A nanobody against a lasso peptide chaperone

A glutamine, set among leucines on a helix, marked our site on the target, a lasso peptide biosynthesis PqqD family chaperone from Chloroflexota. Every structure and outcome I describe was computed rather than measured, so real binding may differ.

The target was: MITLKSSVVYNSQHVVATEVDQDVVILNSQSGKYFGLDEVGARVWELVQTPQRVEDIVETIYNEYDVDKQQCQEDLTLLLEQLQESGLVQVL

The starting nanobody was: EVQLVESGGGLVQAGESLRLSCAASGSSSDFPTMGWYRQPPGKQREGVAAIRAGNFKEYAESVKGRFAISKANAKNTVYLQMNSLRPEDTAVYYCKVEDSDDEYWGQGTQVTVSS

Backbone model:
Amino acid sequence: MITLKSSVVYNSQHVVATEVDQDVVILNSQSGKYFGLDEVGARVWELVQTPQRVEDIVETIYNEYDVDKQQCQEDLTLLLEQLQESGLVQVL
Amino acid sequence: EVQLVESGGGLVQAGESLRLSCAASGSSSDFPTMGWYRQPPGKQREGVAAIRAGNFKEYAESVKGRFAISKANAKNTVYLQMNSLRPEDTAVYYCKVEDSDDEYWGQGTQVTVSS
């Protein structure tokens, strides 16, 4: 379970990503599955290239985009859980 | 009761494109996960593509680079753009949507790709 106090980073062993315009396309080479993230998700992906506490990711996205902070916390937590489930990020 | 109506299937030649759509009706609920599955002749149903919360998209390896999932801003319609179709893509394609407690399936639409 990912919380605001969790720290996350991308799973460098089996993940290859590339930018297409403002989106990110990600391959998990271990599962063979192919993933896409839109502009906001791509920004989150950029942040998790280094270890990040979830609350810091939330603050960054909140400051960069015109979003409601509580909705942002909920959406980002869910996104990060989905990325973890897909083998794209890990919790430290 | 939630009802899913798929459309856009048909018979095409290899290399051509089709666009499937699926509209959910009978509920005012949002569906955070929407996706497409397919059942090839004589085989088990398999996942093709899904779009989840935050526009997080997932594709099976067999369709990467060829299929694209999207959803309408109205929220209860999901699309599957299928390009560069191959005979092995021949299947009944099913729409699936999920809310917090339940999953719902469409009736299926036949896609046949001739060589």

I numbered each chain sequentially, without an antibody scheme. The binder's K57 and Y59 made backbone hydrogen bonds to G36 and Y34 on a target strand, while its F56 reached between that strand and the helix bearing the glutamine, Q82. Each variant mutated the best nanobody so far, which I call the template.

First came Y59P, and in a word, the prediction was worse. This CDR2 tyrosine had both bonded to and leaned on target Y34. Proline lacks a backbone NH, which probably spoiled the strand pairing, and no reliable complex emerged.

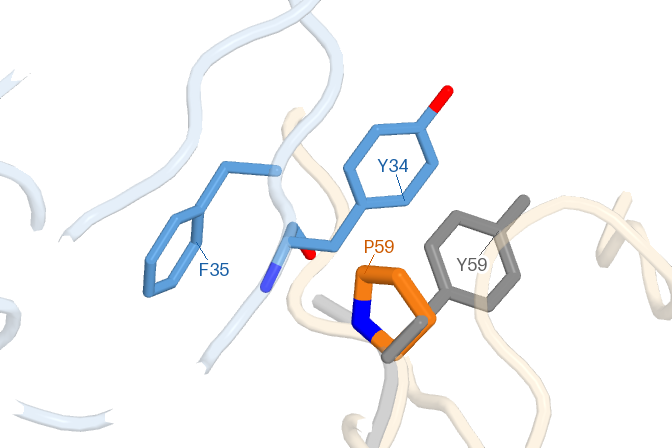
Y59P overlaid on the template's pose, with the old side chain gray, the new one orange, and target Y34 and F35 blue. Only one of the repeated predictions is pictured each time, with dashes for its possible hydrogen bonds; the discussion ignores those that don't recur across predictions.

N55Y, also in CDR2, made predicted binding weaker. The asparagine had only grazed target G36 and D38, and the variant could not be placed with confidence, so the contacts offered little explanation.

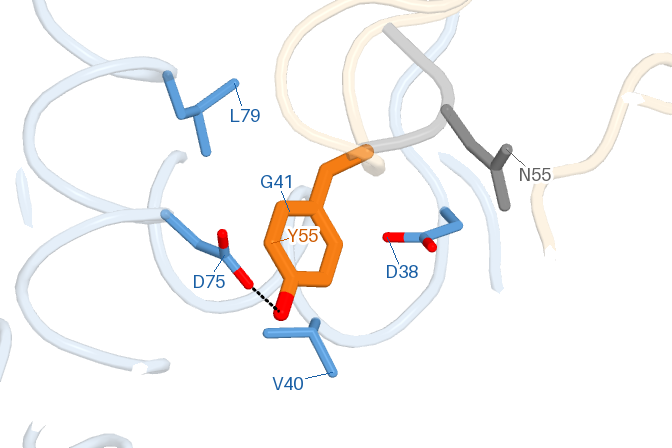
N55Y with target D38, V40, D75 and L79.

So, R52M, A53T and Y59F versus the template: the variant was predicted to bind tighter, and I carried all three forward. M52 still lay against target Q82, without arginine's salt bridge to E85. T53 kept target L78 and added D75, but lost a backbone bond to Q82. F59 retained only the backbone bond to target Y34, and the binder's F56 slipped off target S86. This comparison alone could not divide the credit.

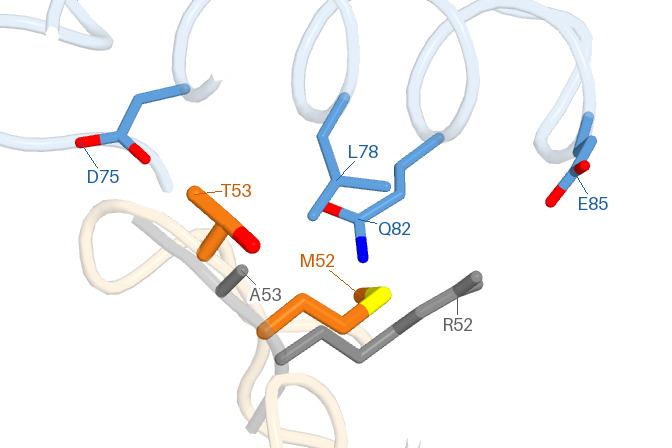
A53T and R52M with target D75, L78, Q82 and E85.

If I had to sum up P32R, F56Q and F59M, the predicted result was far worse. No convincing pose remained. F56 had nestled among target F35, L37, L79, Q82, L83 and L88, so I suspected polar glutamine in that oily pocket, though the other mutations may have contributed.

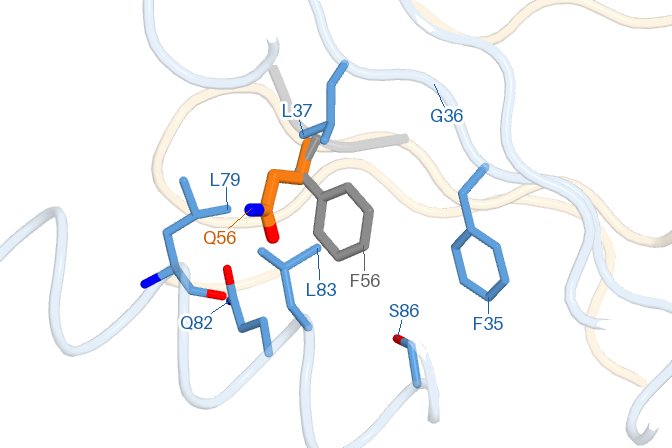
F56Q overlaid on the template's pose, with target F35, L37, L79 and L83.

The reversion F59Y made modelled binding much weaker. Phenylalanine had supplied just a backbone bond to target Y34, yet adding a hydroxyl left the pose uncertain. F59 evidently mattered in this template, for reasons the contacts did not reveal.

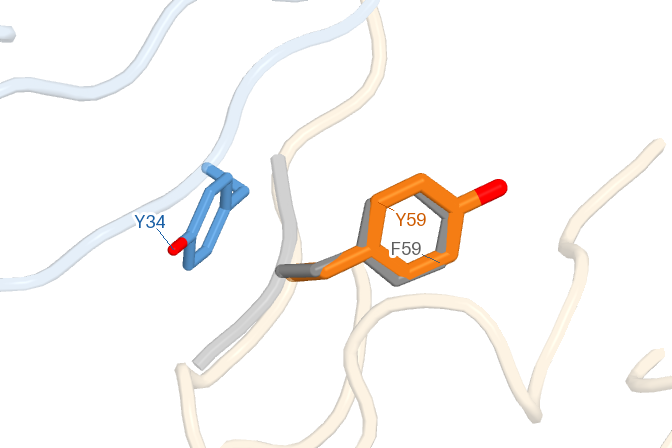
F59Y with target Y34.

Against the same template, F59N was expected to bind far more weakly. The pairing with target Y34 could no longer be trusted, perhaps because asparagine favors a strand less than phenylalanine does.

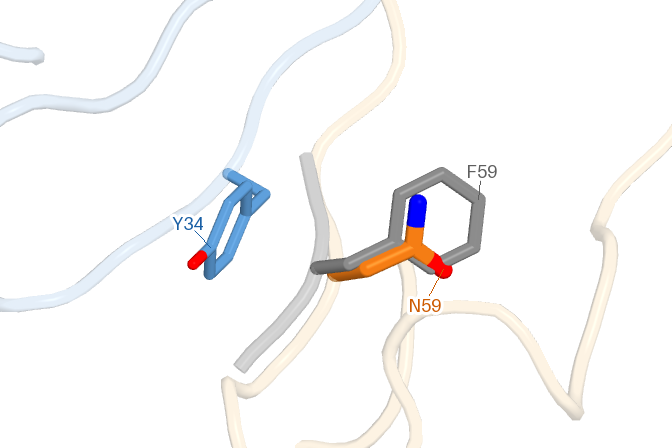
F59N beside target Y34.

For F56Y, the computed verdict was much worse. With no dependable pose, I could only infer that the target pocket around L37 and L83 was too tight or too nonpolar for an extra hydroxyl.

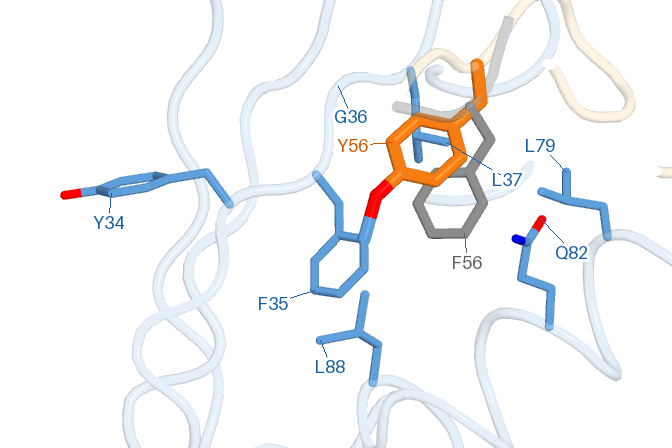
F56Y with target F35, L37, L79 and L88.

Together, P32D, F56Y and K57L weakened predicted binding greatly. Neither the pocket contacts nor the backbone bond to target G36 could be placed reliably. Since F56Y had done similar harm alone, this said little about its companions.

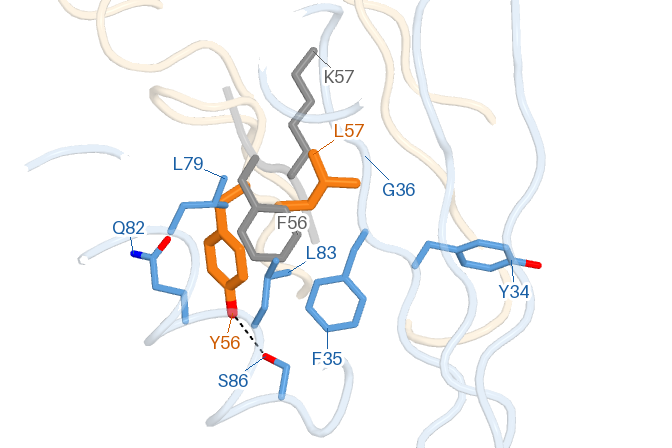
F56Y and K57L with target F35, G36, Q82 and L83.

So, P32H versus the template: the variant bound tighter in the prediction, and became the new template. This CDR1 proline had merely brushed target L78 and Q82. Histidine rested against L78, plausibly covering more of its nonpolar surface.

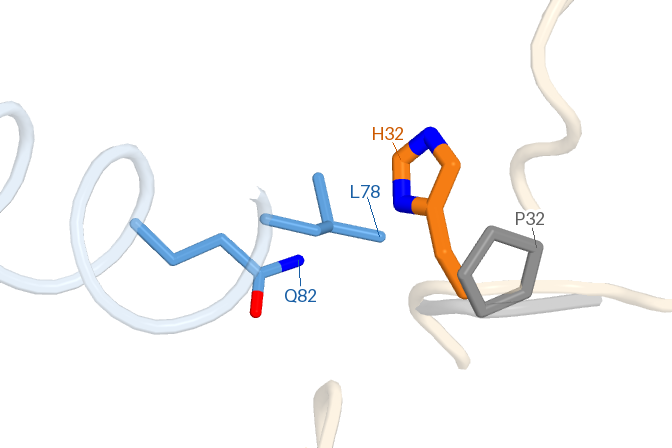
P32H with target L78 and Q82.

My summary of T53D, N55G and F56E was a far worse prediction. In the template, T53 had touched target L78 and L79 and hydrogen bonded to Q82, while F56 filled the pocket. The variant found no credible pose, possibly because burying two carboxylates among leucines was costly, although no mutation was isolated.

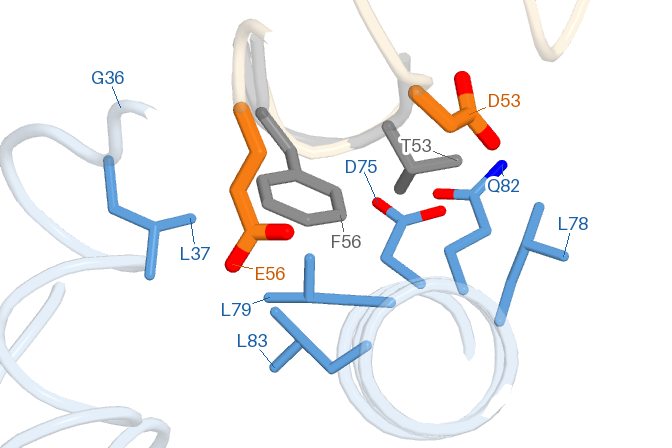
F56E and T53D overlaid on the template's pose, with target L37, D75, L79 and Q82.

G54Y made predicted binding much stronger. The CDR2 glycine had scarcely reached target D38, whereas tyrosine lay against V40, D75, L76 and L79. Its ring apparently filled vacant space between the target's helices, outweighing the loss of binder T53's contact with target L78. This became the template.

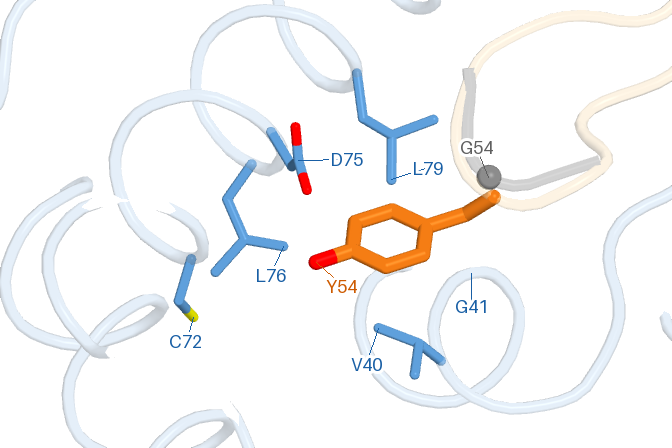
G54Y with target V40, D75, L76 and L79.

So, H32E, K57T and F59Y versus that template: they were predicted to bind about the same. E32 kept target L78 and added a backbone bond to Q82, T57 added a hydrogen bond to target G36, and Y59 stayed paired with target Y34. The binder's T53 also regained target L78. The extra bonds may only have repaid the cost of displacing water, and the template stood.

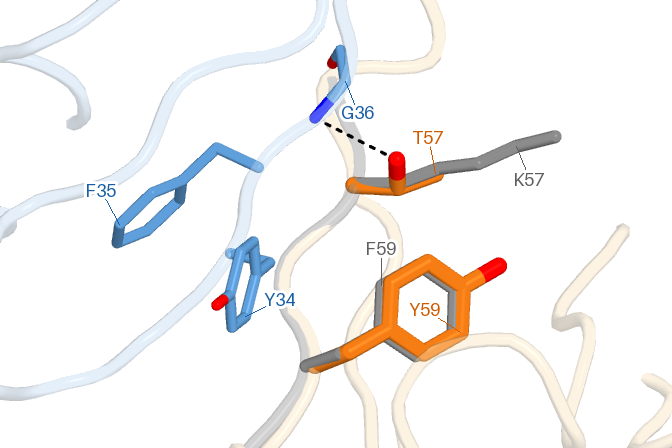
K57T and F59Y with target Y34, F35 and G36.

F59Y alone, on this template, was in a word neutral, as computed. The backbone bond to target Y34 persisted, and F59 stayed in the template. The same mutation had been very damaging earlier, so I inferred that the interface, now including binder H32 and Y54, had grown more tolerant.

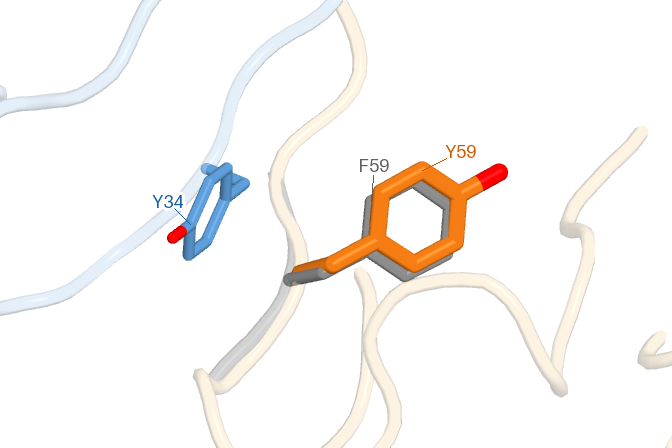
F59Y beside target Y34.

H32V, Y54L and K57F made expected binding weaker. V32 kept target L78 and gained a backbone bond to Q82, F57 added packing against target G36, and T53 regained target L78. But L54 reached only target D75 and L79, giving up V40 and L76. That smaller footprint seemed the likeliest cause, though unproven.

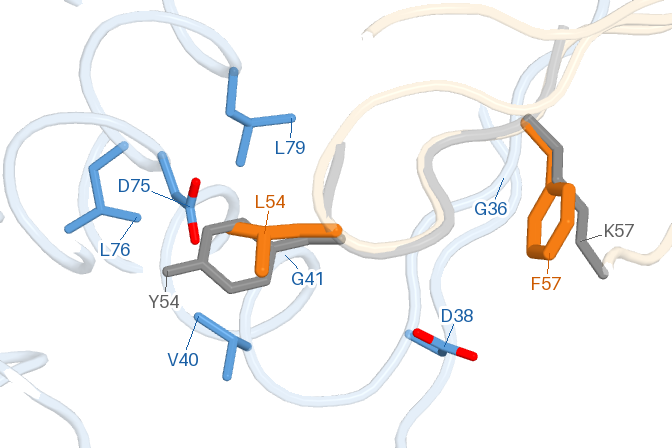
Y54L and K57F with target G36, V40, L76 and L79.

Compared with the template, the T53K, Y54A and F56W variant was predicted to bind far more weakly. Its placement was unresolved. Alanine removed the ring lying between the target's helices, and tryptophan may have overfilled the neighboring pocket, but I could not separate these effects from the lysine's.

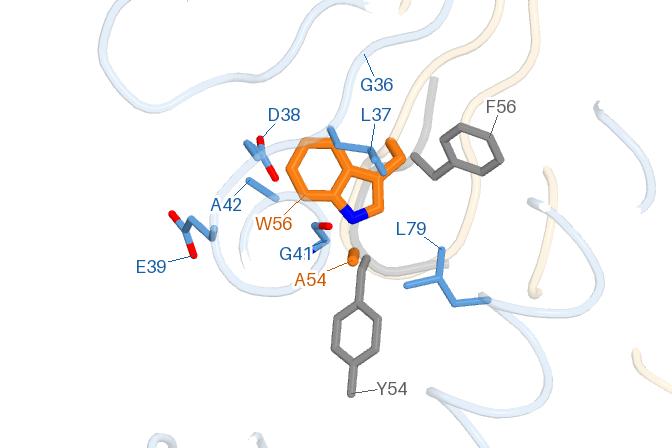
F56W and Y54A overlaid on the template's pose, with target L37, G41 and L79.

If I had to give M52V one word, it was worse, and by a wide predicted margin. Both side chains touched target Q82. Next door, however, binder T53 lost both hydrogen bonds to target Q82 and its contact with L79, instead meeting L78 and bonding to the backbone of D75. Valine, branched close to the backbone, may have shifted the loop.

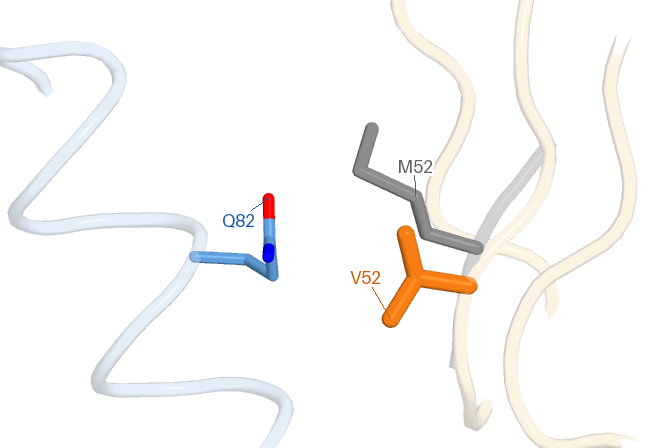
M52V with target Q82.

T53K by itself made modelled binding weaker. Lysine formed a salt bridge with target D75 and kept the backbone bond to Q82, but surrendered the other Q82 bond and the packing against L79. The charge pair apparently did not compensate for threonine's close fit.

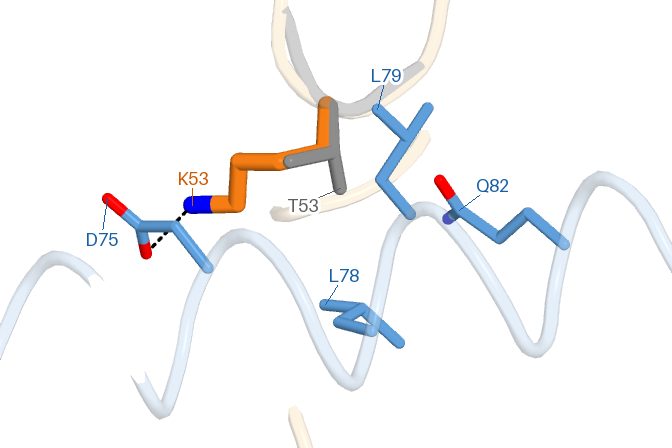
T53K with target D75, L78, L79 and Q82.

So, Y54V, F56T and F59I versus the template: the variant was computed to bind much more weakly. V54 lost target L76, T56 touched only L37 in the target pocket, and I59 kept its backbone bond. Binder T53 traded target D75 and one Q82 bond for L78. New hydrogen bonds, from binder N55 and E61 to target D38 and G32 respectively, seemed unable to offset the lost packing.

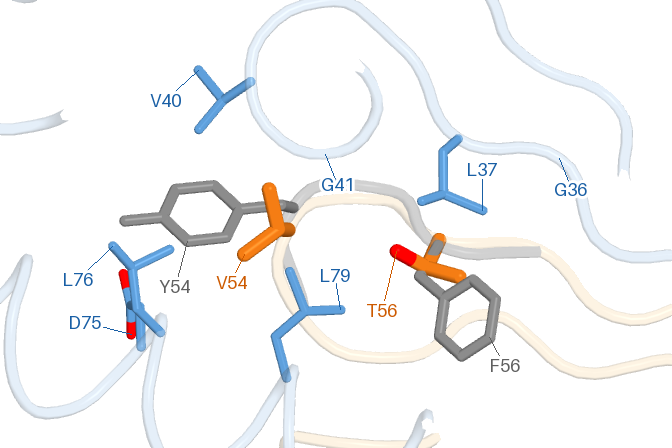
Y54V and F56T with target L37, V40, L76 and L79.

The best design therefore carried P32H, R52M, A53T, G54Y and Y59F. It had a confidently modelled interface and was predicted to bind far better than the start.

Its sequence was: EVQLVESGGGLVQAGESLRLSCAASGSSSDFHTMGWYRQPPGKQREGVAAIMTYNFKEFAESVKGRFAISKANAKNTVYLQMNSLRPEDTAVYYCKVEDSDDEYWGQGTQVTVSS

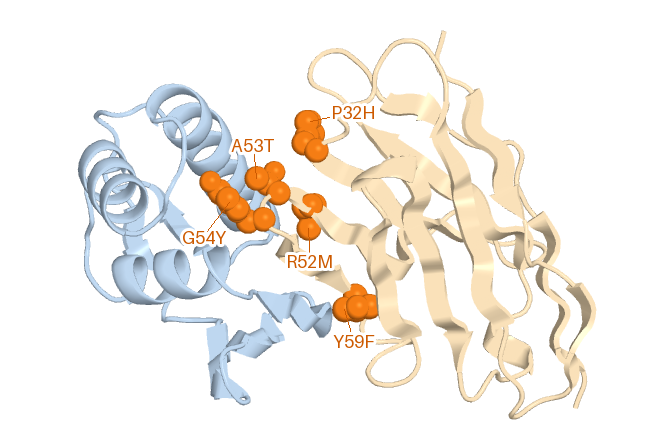
The final complex, with the target pale blue, the binder pale orange, and side chains changed from the start as orange spheres.

What the predictions favored, above all, were two binder aromatics: phenylalanine at 56 for the nonpolar pocket, and tyrosine at 54 between the helices. Along the target's Q82 helix, they favored histidine at binder position 32 against the leucine surface, flexible methionine at 52, and a compact, hydrogen bonding threonine at 53. Along the strand, they favored backbone pairing through binder positions 57 and 59, with phenylalanine the safest choice at 59, accompanied by a salt bridge from binder E58 to target K33.

They argued against polar or charged replacements at binder position 56, smaller side chains at 54, valine at 52, lysine at 53, tyrosine at 55, and proline or asparagine at 59. On this target, added polar contacts were a poor predicted substitute for close nonpolar packing.